Client: The target is a bacterial ABM domain-containing protein, possibly a single domain of it, with this sequence: MAVKIIIVRRVPREKEEDLRPLLLKMRALANTCPGYISGETLINYDDPEERLVISSWRALENWQDWVEDPRRRELQSQVDALLGSETLYSIYYNG

The starting design is a 65-residue minibinder: NLRERMRRDTIAEIESLIRQIRETSKEVDGGSSAAQKRLENLIHELIVDLTMLGFLLNGDLDTDI

Predicted structure:
């Protein structure tokens, strides 16, 4: 069962340049993992520091394995430290 | 600019990985099972960096994860 993962991030303008290489490397890593399909980041028109990330995985198990990947965890810890908060995930599937 | 800096850093990382792969490969030839596992990890890291370099060269800086 395919899933979509929703992340809402607040990215202060001054942190954008430090954040981008971390997230791009995380995207590159995810592309090597089973079940990753695609993703996109959207910017809130009324609040440009708010970003909506939608990523798609072939199955929930694929995403769960990704979450536990030690290299992902290391990159994610650097993202969370940079932004000063933990990343929260919402899991969705077609109704 | 940011894209140029990321490209330079990624290439430098790739060069370092290739050196480590060459050195580790010699240890594998000597029969080290620990070196075999390390070599597999280095190759995976190289694949990740090559993927990132492809994004950078295509101007695809989307951070969709």

How do they fit together?

Consultant: The binder's second helix lies along a target helix, covering Leu24, Ala28 and Leu29, while its first helix reaches target Glu17, Arg20, Pro21 and Lys25. A loop forms the binder's tail, running past target Arg27 toward strand residues Arg9, Gly39 and Thr41. All structures and changes in binding here are computed predictions, unconfirmed by measurement. Each variant is built on and compared with the running best, initially the starting design.

Client: What happens with Asp60 to Glu, in the binder's tail?

Consultant: The calculation has no real preference, so Asp60 stays. Either residue forms a salt bridge with target Arg27, which suggests the pairing tolerates a slightly longer acid.

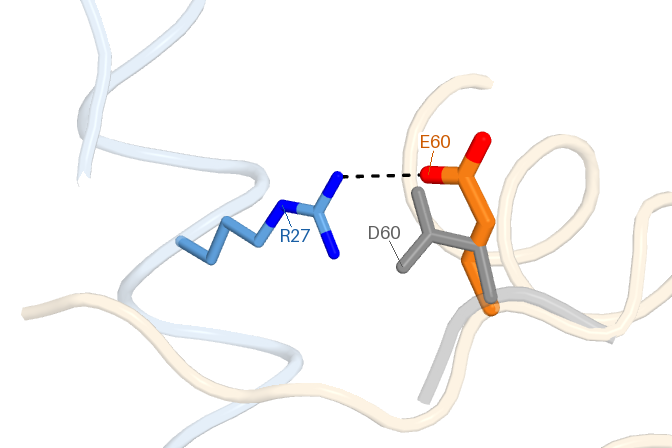
Asp60 to Glu beside target Arg27, with the old side chain in gray, the new one in orange and the target residue in blue. Each close-up shows one of several predicted models, with close polar atoms joined by dashes; the description keeps to bonds found in a majority of the models.

Client: And Met52 to Gln with Leu56 to Trp, in the second helix?

Consultant: That variant is strongly disfavored. Met52 rests against target Leu24 and Lys25, and Leu56 against Leu24, but the variant cannot be placed reliably, so its contacts are unknown. Added polarity or bulk over this nonpolar patch could be responsible.

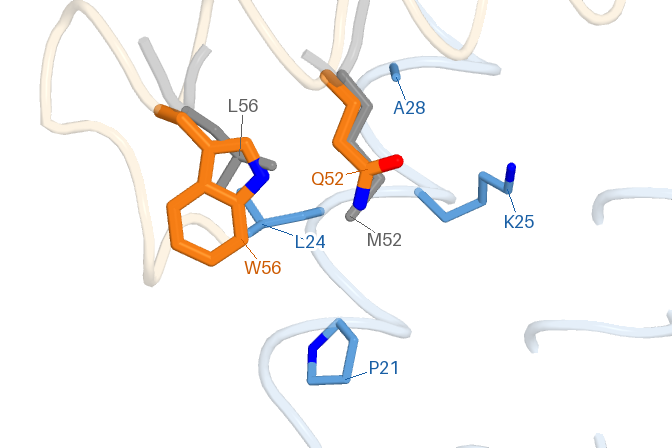
Met52 to Gln and Leu56 to Trp, with target Pro21, Leu24, Lys25 and Ala28.

Client: What about Leu56 to Tyr alone?

Consultant: The calculation disfavors it heavily. Leucine sits against target Leu24, whereas tyrosine only grazes it. A long, flat ring with a polar tip probably fits this spot less well than a compact aliphatic group.

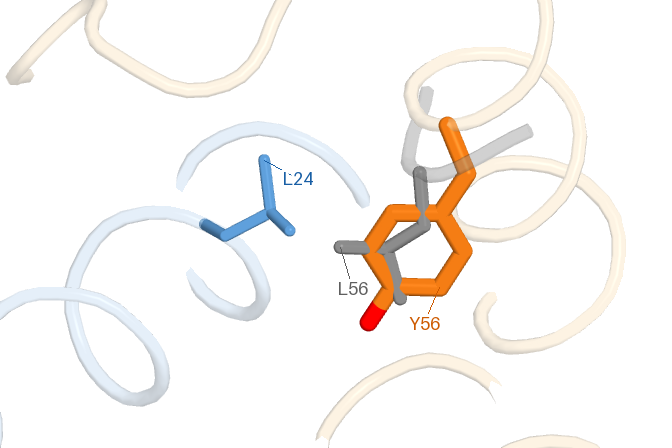
Leu56 to Tyr beside target Leu24.

Client: How does Glu45 to Asp fare, earlier in that helix?

Consultant: It is favored, and Asp45 joins the running best. Glu45 has no lasting contact with the target, while aspartate forms a salt bridge with target Arg71. The charge is unchanged, so the likely advantage is a shorter, less flexible side chain that holds it near the arginine.

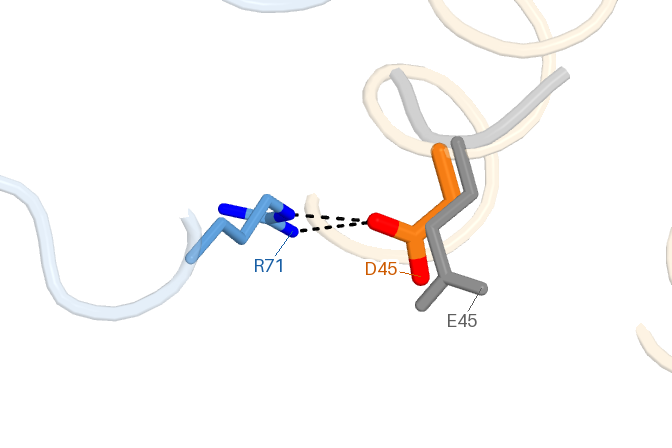
Glu45 to Asp beside target Arg71.

Client: What of Leu56 to Ile together with Asp64 to Glu in the tail?

Consultant: The calculation favors the pair, and both are carried forward. Ile56 still meets target Leu24. In the preceding running best, Asp64 lies against target Gly39 and Glu40 and hydrogen-bonds to the Thr41 backbone. Glu64 instead makes a salt bridge with target Arg27 and hydrogen bonds to Tyr36 and the Gly39 backbone. Binder Met52 also gains contact with target Pro21, though some tail contacts go. Either the longer acid or the reshaped nonpolar side chain could supply the benefit.

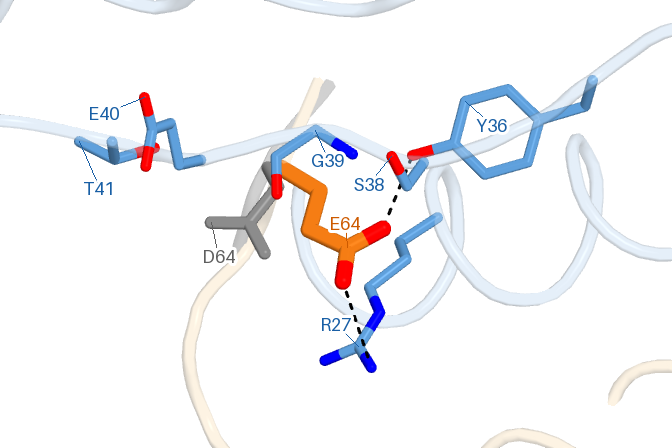
Asp64 to Glu among target Arg27, Tyr36, Gly39, Glu40 and Thr41.

Client: And Glu13 to Asp in the first helix, with Val48 to Leu in the second?

Consultant: This combination is disfavored. Glu13's salt bridge to target Lys25 disappears, presumably because aspartate falls short. Val48 touches target Ala28 and Leu29, but leucine keeps only Leu29, and binder His44 loses its hydrogen bond to target Thr32. Either substitution could account for the cost.

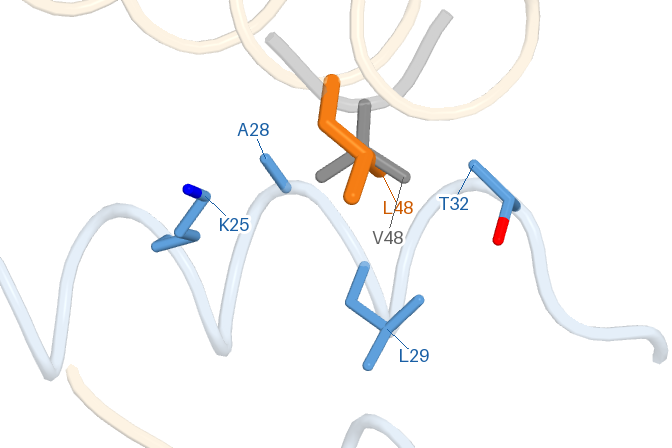
Val48 to Leu with target Lys25, Ala28, Leu29 and Thr32.

Client: Suppose the tail takes Asp60 to Leu and Asp62 to Lys?

Consultant: The result is disfavored by a wide margin. Both aspartates make backbone hydrogen bonds with target Arg27, and Asp60 adds its salt bridge. Leu60 merely brushes target Leu24 and Arg27, and Lys62 finds no stable partner. Making the tail more positive probably suits this arginine-rich surface poorly, although this variant cannot apportion the effect.

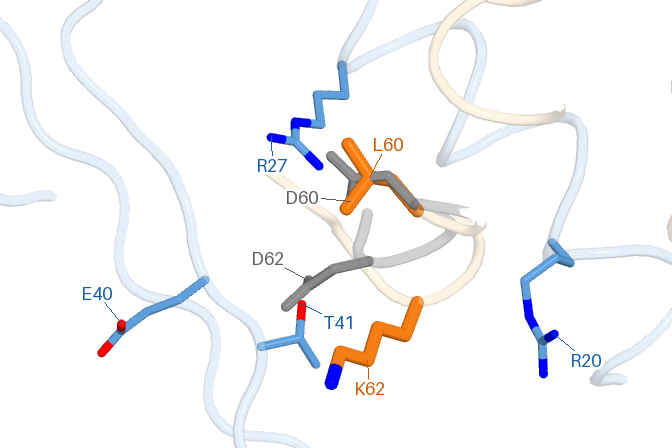
Asp60 to Leu and Asp62 to Lys, with target Arg20, Arg27, Glu40 and Thr41.

Client: What does Thr51 to Ile do in the second helix?

Consultant: It is favored by the calculation and enters the running best. Threonine touches target Ala28; isoleucine keeps that contact and extends to Asn31. Replacing the hydroxyl with a larger hydrocarbon branch plausibly covers more of the target helix. Binder Glu64 also gains contacts with target Arg20 and Arg51, so the benefit may not be wholly local.

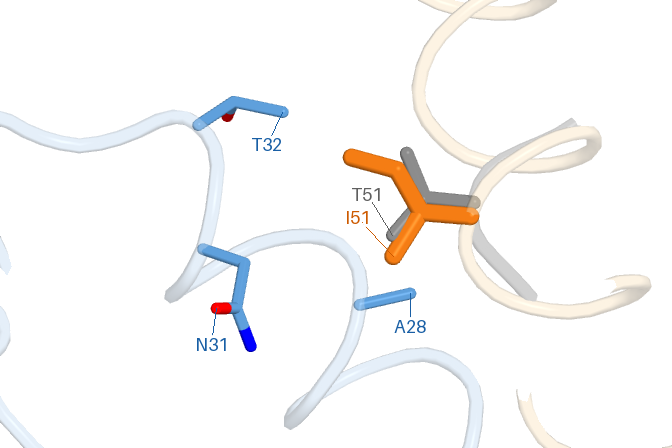
Thr51 to Ile with target Ala28, Asn31 and Thr32.

Client: And Ile51 to Val with Glu64 to Asp?

Consultant: Shortening both is disfavored. Valine retains target Ala28 but misses Asn31. In the running best, Glu64 now forms salt bridges with target Arg9, Arg20 and Arg51, and lies against Leu23, Thr41 and Val53. Asp64 settles elsewhere, by target Arg27, Tyr36, Gly39 and Glu40. Lost reach is a reasonable explanation at either position.

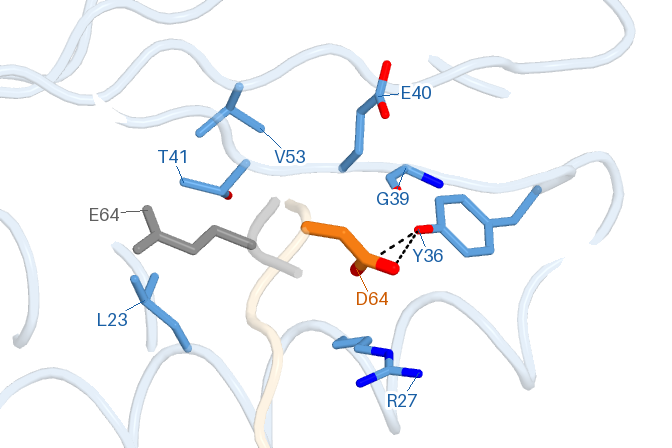
Glu64 to Asp with target Leu23, Arg27, Tyr36, Gly39, Glu40, Thr41 and Val53.

Client: How about Phe55 to Leu, in the second helix?

Consultant: The calculation disfavors it. Both side chains contact target Leu24, Arg27 and Ala28, so the local partners do not explain the difference. The broad ring may cover them more fully. Elsewhere, binder Glu64 loses its packing against target Arg20.

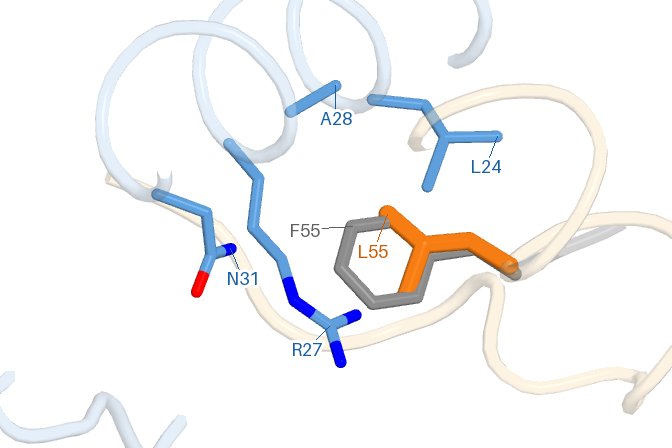
Phe55 to Leu with target Leu24, Arg27, Ala28 and Asn31.

Client: Next door, what about Ile56 to Ala?

Consultant: That is strongly disfavored. Isoleucine reaches target Leu24, while alanine has no persistent contact, its methyl group probably being too small to span the gap. Other contacts shift too, with binder Ile51 leaving target Asn31.

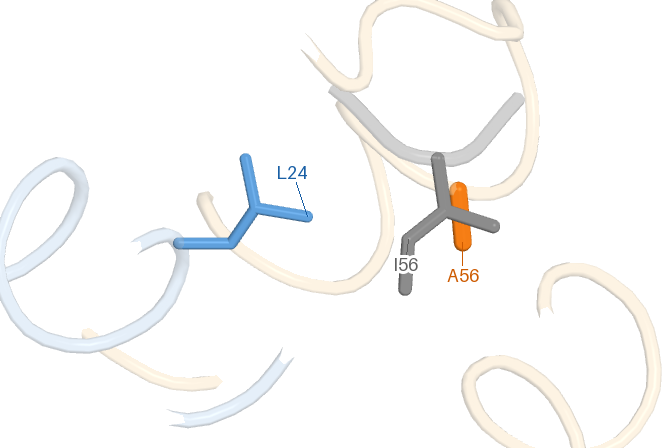
Ile56 to Ala beside target Leu24.

Client: What comes of Val48 to Asn plus Phe55 to Asp?

Consultant: Together they are heavily disfavored. Asn48 keeps target Leu29 but loses Ala28. Asp55 trades the ring's contacts with target Leu24, Arg27 and Ala28 for a salt bridge to Arg27, and binder Asp49 loses its bridge to target Lys25. A new charge pair apparently cannot compensate for making this nonpolar face polar, though neither substitution's share is known.

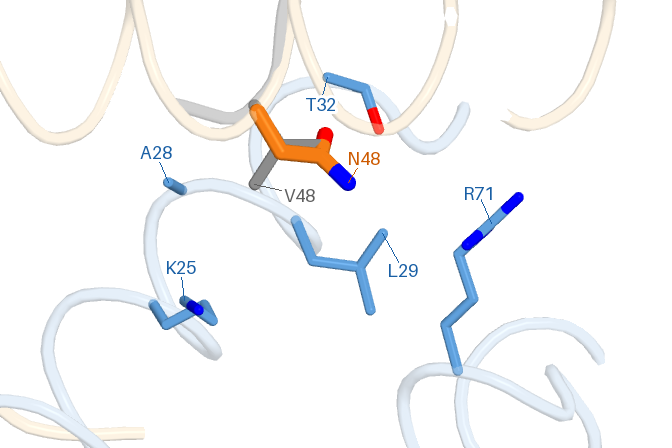
Val48 to Asn with target Lys25, Ala28, Leu29, Thr32 and Arg71.

Client: Back in the tail, how does Leu61 to Arg fare?

Consultant: The calculation strongly disfavors it. Leu61 makes a backbone hydrogen bond with target Arg20, whereas Arg61 holds on to nothing consistently. Its binder neighbors also lose bonds, Asp60 to target Arg27 and Asp62 to target Arg20. A positive charge near those arginines may displace this stretch of loop.

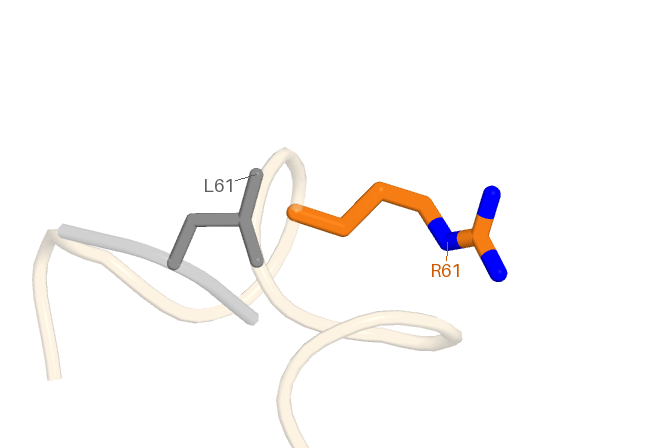
Leu61 to Arg, with the old binder laid onto the new pose and no target residue near enough to draw.

Client: And Leu61 to Trp?

Consultant: It is disfavored too, though less severely than arginine. Tryptophan leans on target Arg20 and Leu24, but the backbone hydrogen bonds from binder positions 61 and 62 to Arg20 disappear. The bulky ring may win its contacts at the expense of the loop's fit.

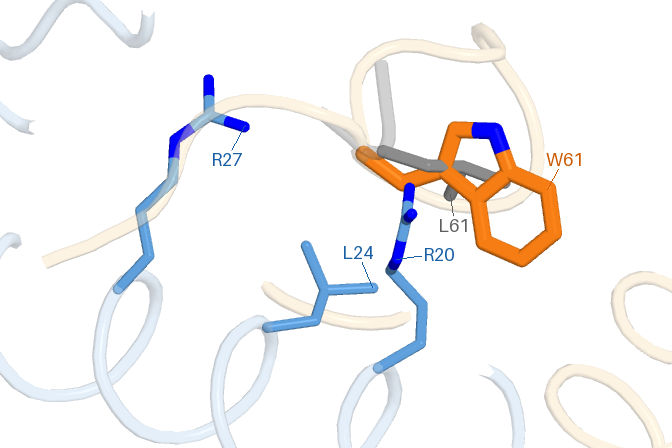
Leu61 to Trp with target Arg20, Leu24 and Arg27.

Client: What about Asp62 to Asn with Ile65 to Asn?

Consultant: The calculation disfavors this variant. Ile65, at the tail's tip, nestles among target Met26, Arg27, Tyr36 and Trp66 and makes a backbone hydrogen bond with Arg9. Asn65 sustains none of this. Asn62 only skims target Arg20 and Arg27, losing the backbone bond to Arg20. Removing a nonpolar anchor, a negative charge or both could explain the result.

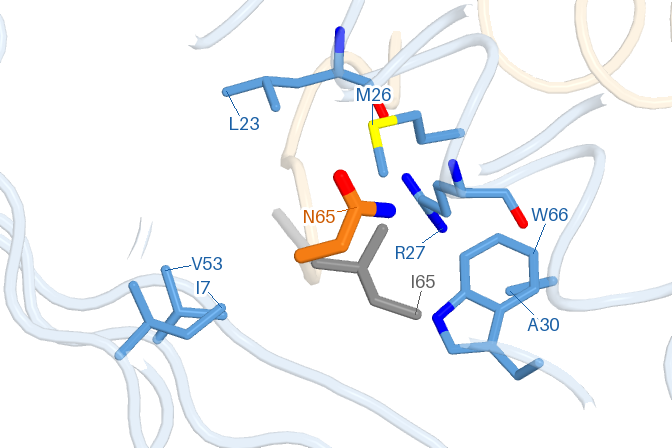
Ile65 to Asn with target Ile7, Leu23, Met26, Arg27, Ala30, Val53 and Trp66.

Client: And Glu64 to Asp with Ile65 to Ala?

Consultant: This pair comes out disfavored. Asp64 keeps the salt bridge to target Arg9 but loses those to Arg20 and Arg51. Ala65 still touches target Met26 and Arg27 and gains a backbone bond with Ser55, yet no longer reaches Tyr36 or Trp66. Both smaller residues seem to fill the site less completely, but their effects cannot be separated.

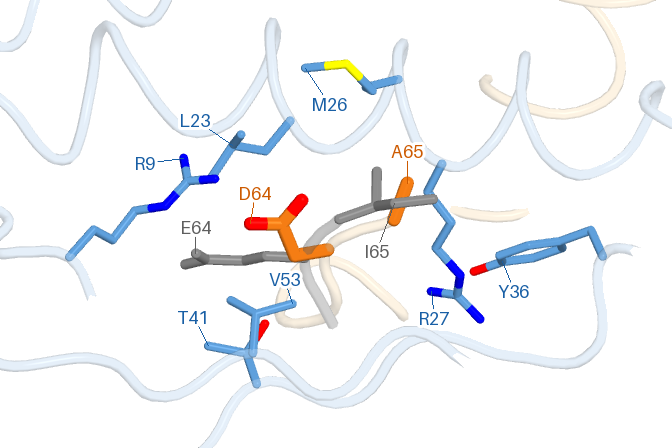
Glu64 to Asp and Ile65 to Ala, with target Arg9, Leu23, Met26, Arg27, Tyr36, Thr41 and Val53.

Client: What does Asp60 to Leu do by itself?

Consultant: It is strongly disfavored. The salt bridge and backbone hydrogen bond with target Arg27 give way to glancing contact with Leu24 and Arg27, and binder Leu61 and Asp62 lose their backbone bonds to target Arg20. Since glutamate is tolerated here in the starting design, negative charge probably matters more than exact length.

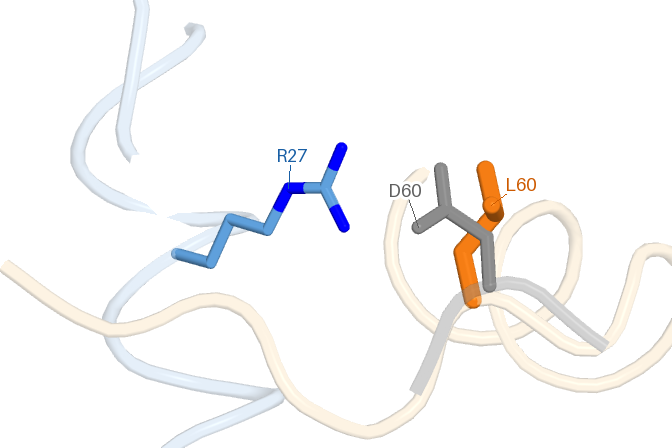
Asp60 to Leu beside target Arg27.

Client: And Ile56 to Tyr, in the second helix?

Consultant: The calculation disfavors it by a large margin. Tyrosine still contacts target Leu24, so that contact alone does not explain the outcome. However, binder Ile51 leaves target Asn31, binder Met52 leaves target Pro21, and binder Leu61 loses its bond to target Arg20. Accommodating the ring may disturb the surrounding interface, consistent with tyrosine's earlier showing here.

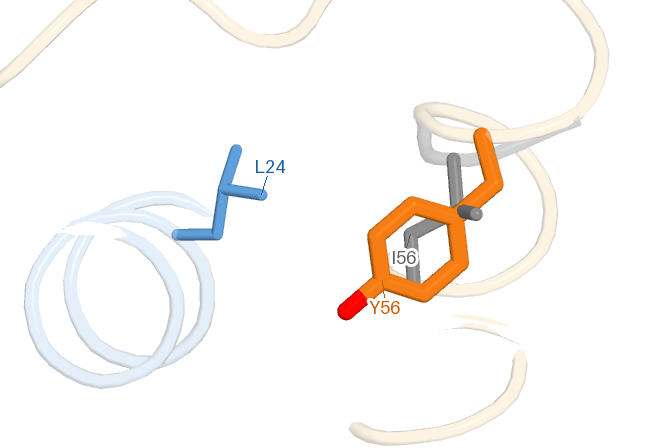
Ile56 to Tyr beside target Leu24.

Client: Which design is best overall?

Consultant: The one carrying Glu45 to Asp, Thr51 to Ile, Leu56 to Ile and Asp64 to Glu. It is strongly favored over the start, and its interface is predicted with confidence. Its sequence is: NLRERMRRDTIAEIESLIRQIRETSKEVDGGSSAAQKRLENLIHDLIVDLIMLGFILNGDLDTEI

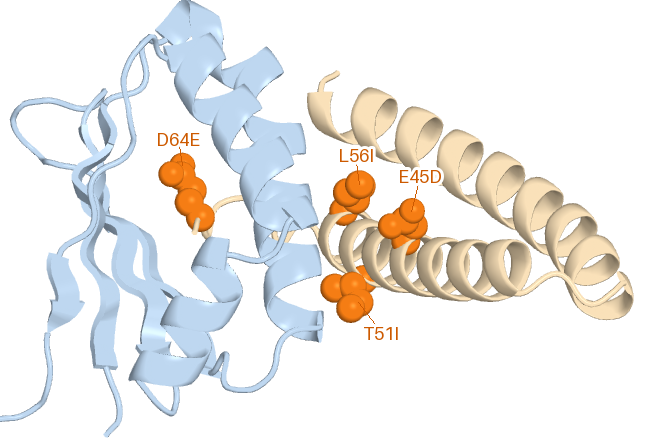
The whole final complex, with the target in pale blue, the binder in pale orange and side chains that differ from the start as orange spheres.

Client: So what does this target want from a binder?

Consultant: The predictions favor a nonpolar helical face over target Leu24, Ala28 and Leu29, supplied by binder Val48, Ile51, Met52, Phe55 and Ile56. Single substitutions support isoleucine over threonine at 51, phenylalanine over leucine at 55, and a medium-sized aliphatic residue at 56. The evidence for 48 and 52 comes only from paired changes.

Around that face, they favor acids whose length suits the target's basic residues: binder Asp45 for target Arg71, and either acid at 60 for target Arg27. Paired changes also point to binder Glu13 for target Lys25, binder Glu64 for target Arg9, Arg20 and Arg51, and a sizeable nonpolar residue at 65 against target Tyr36 and Trp66.

For better predicted binding, avoid alanine or a bulky aromatic at binder position 56, polar replacements on the nonpolar face, loss of the acid at 60, and arginine or tryptophan in place of Leu61.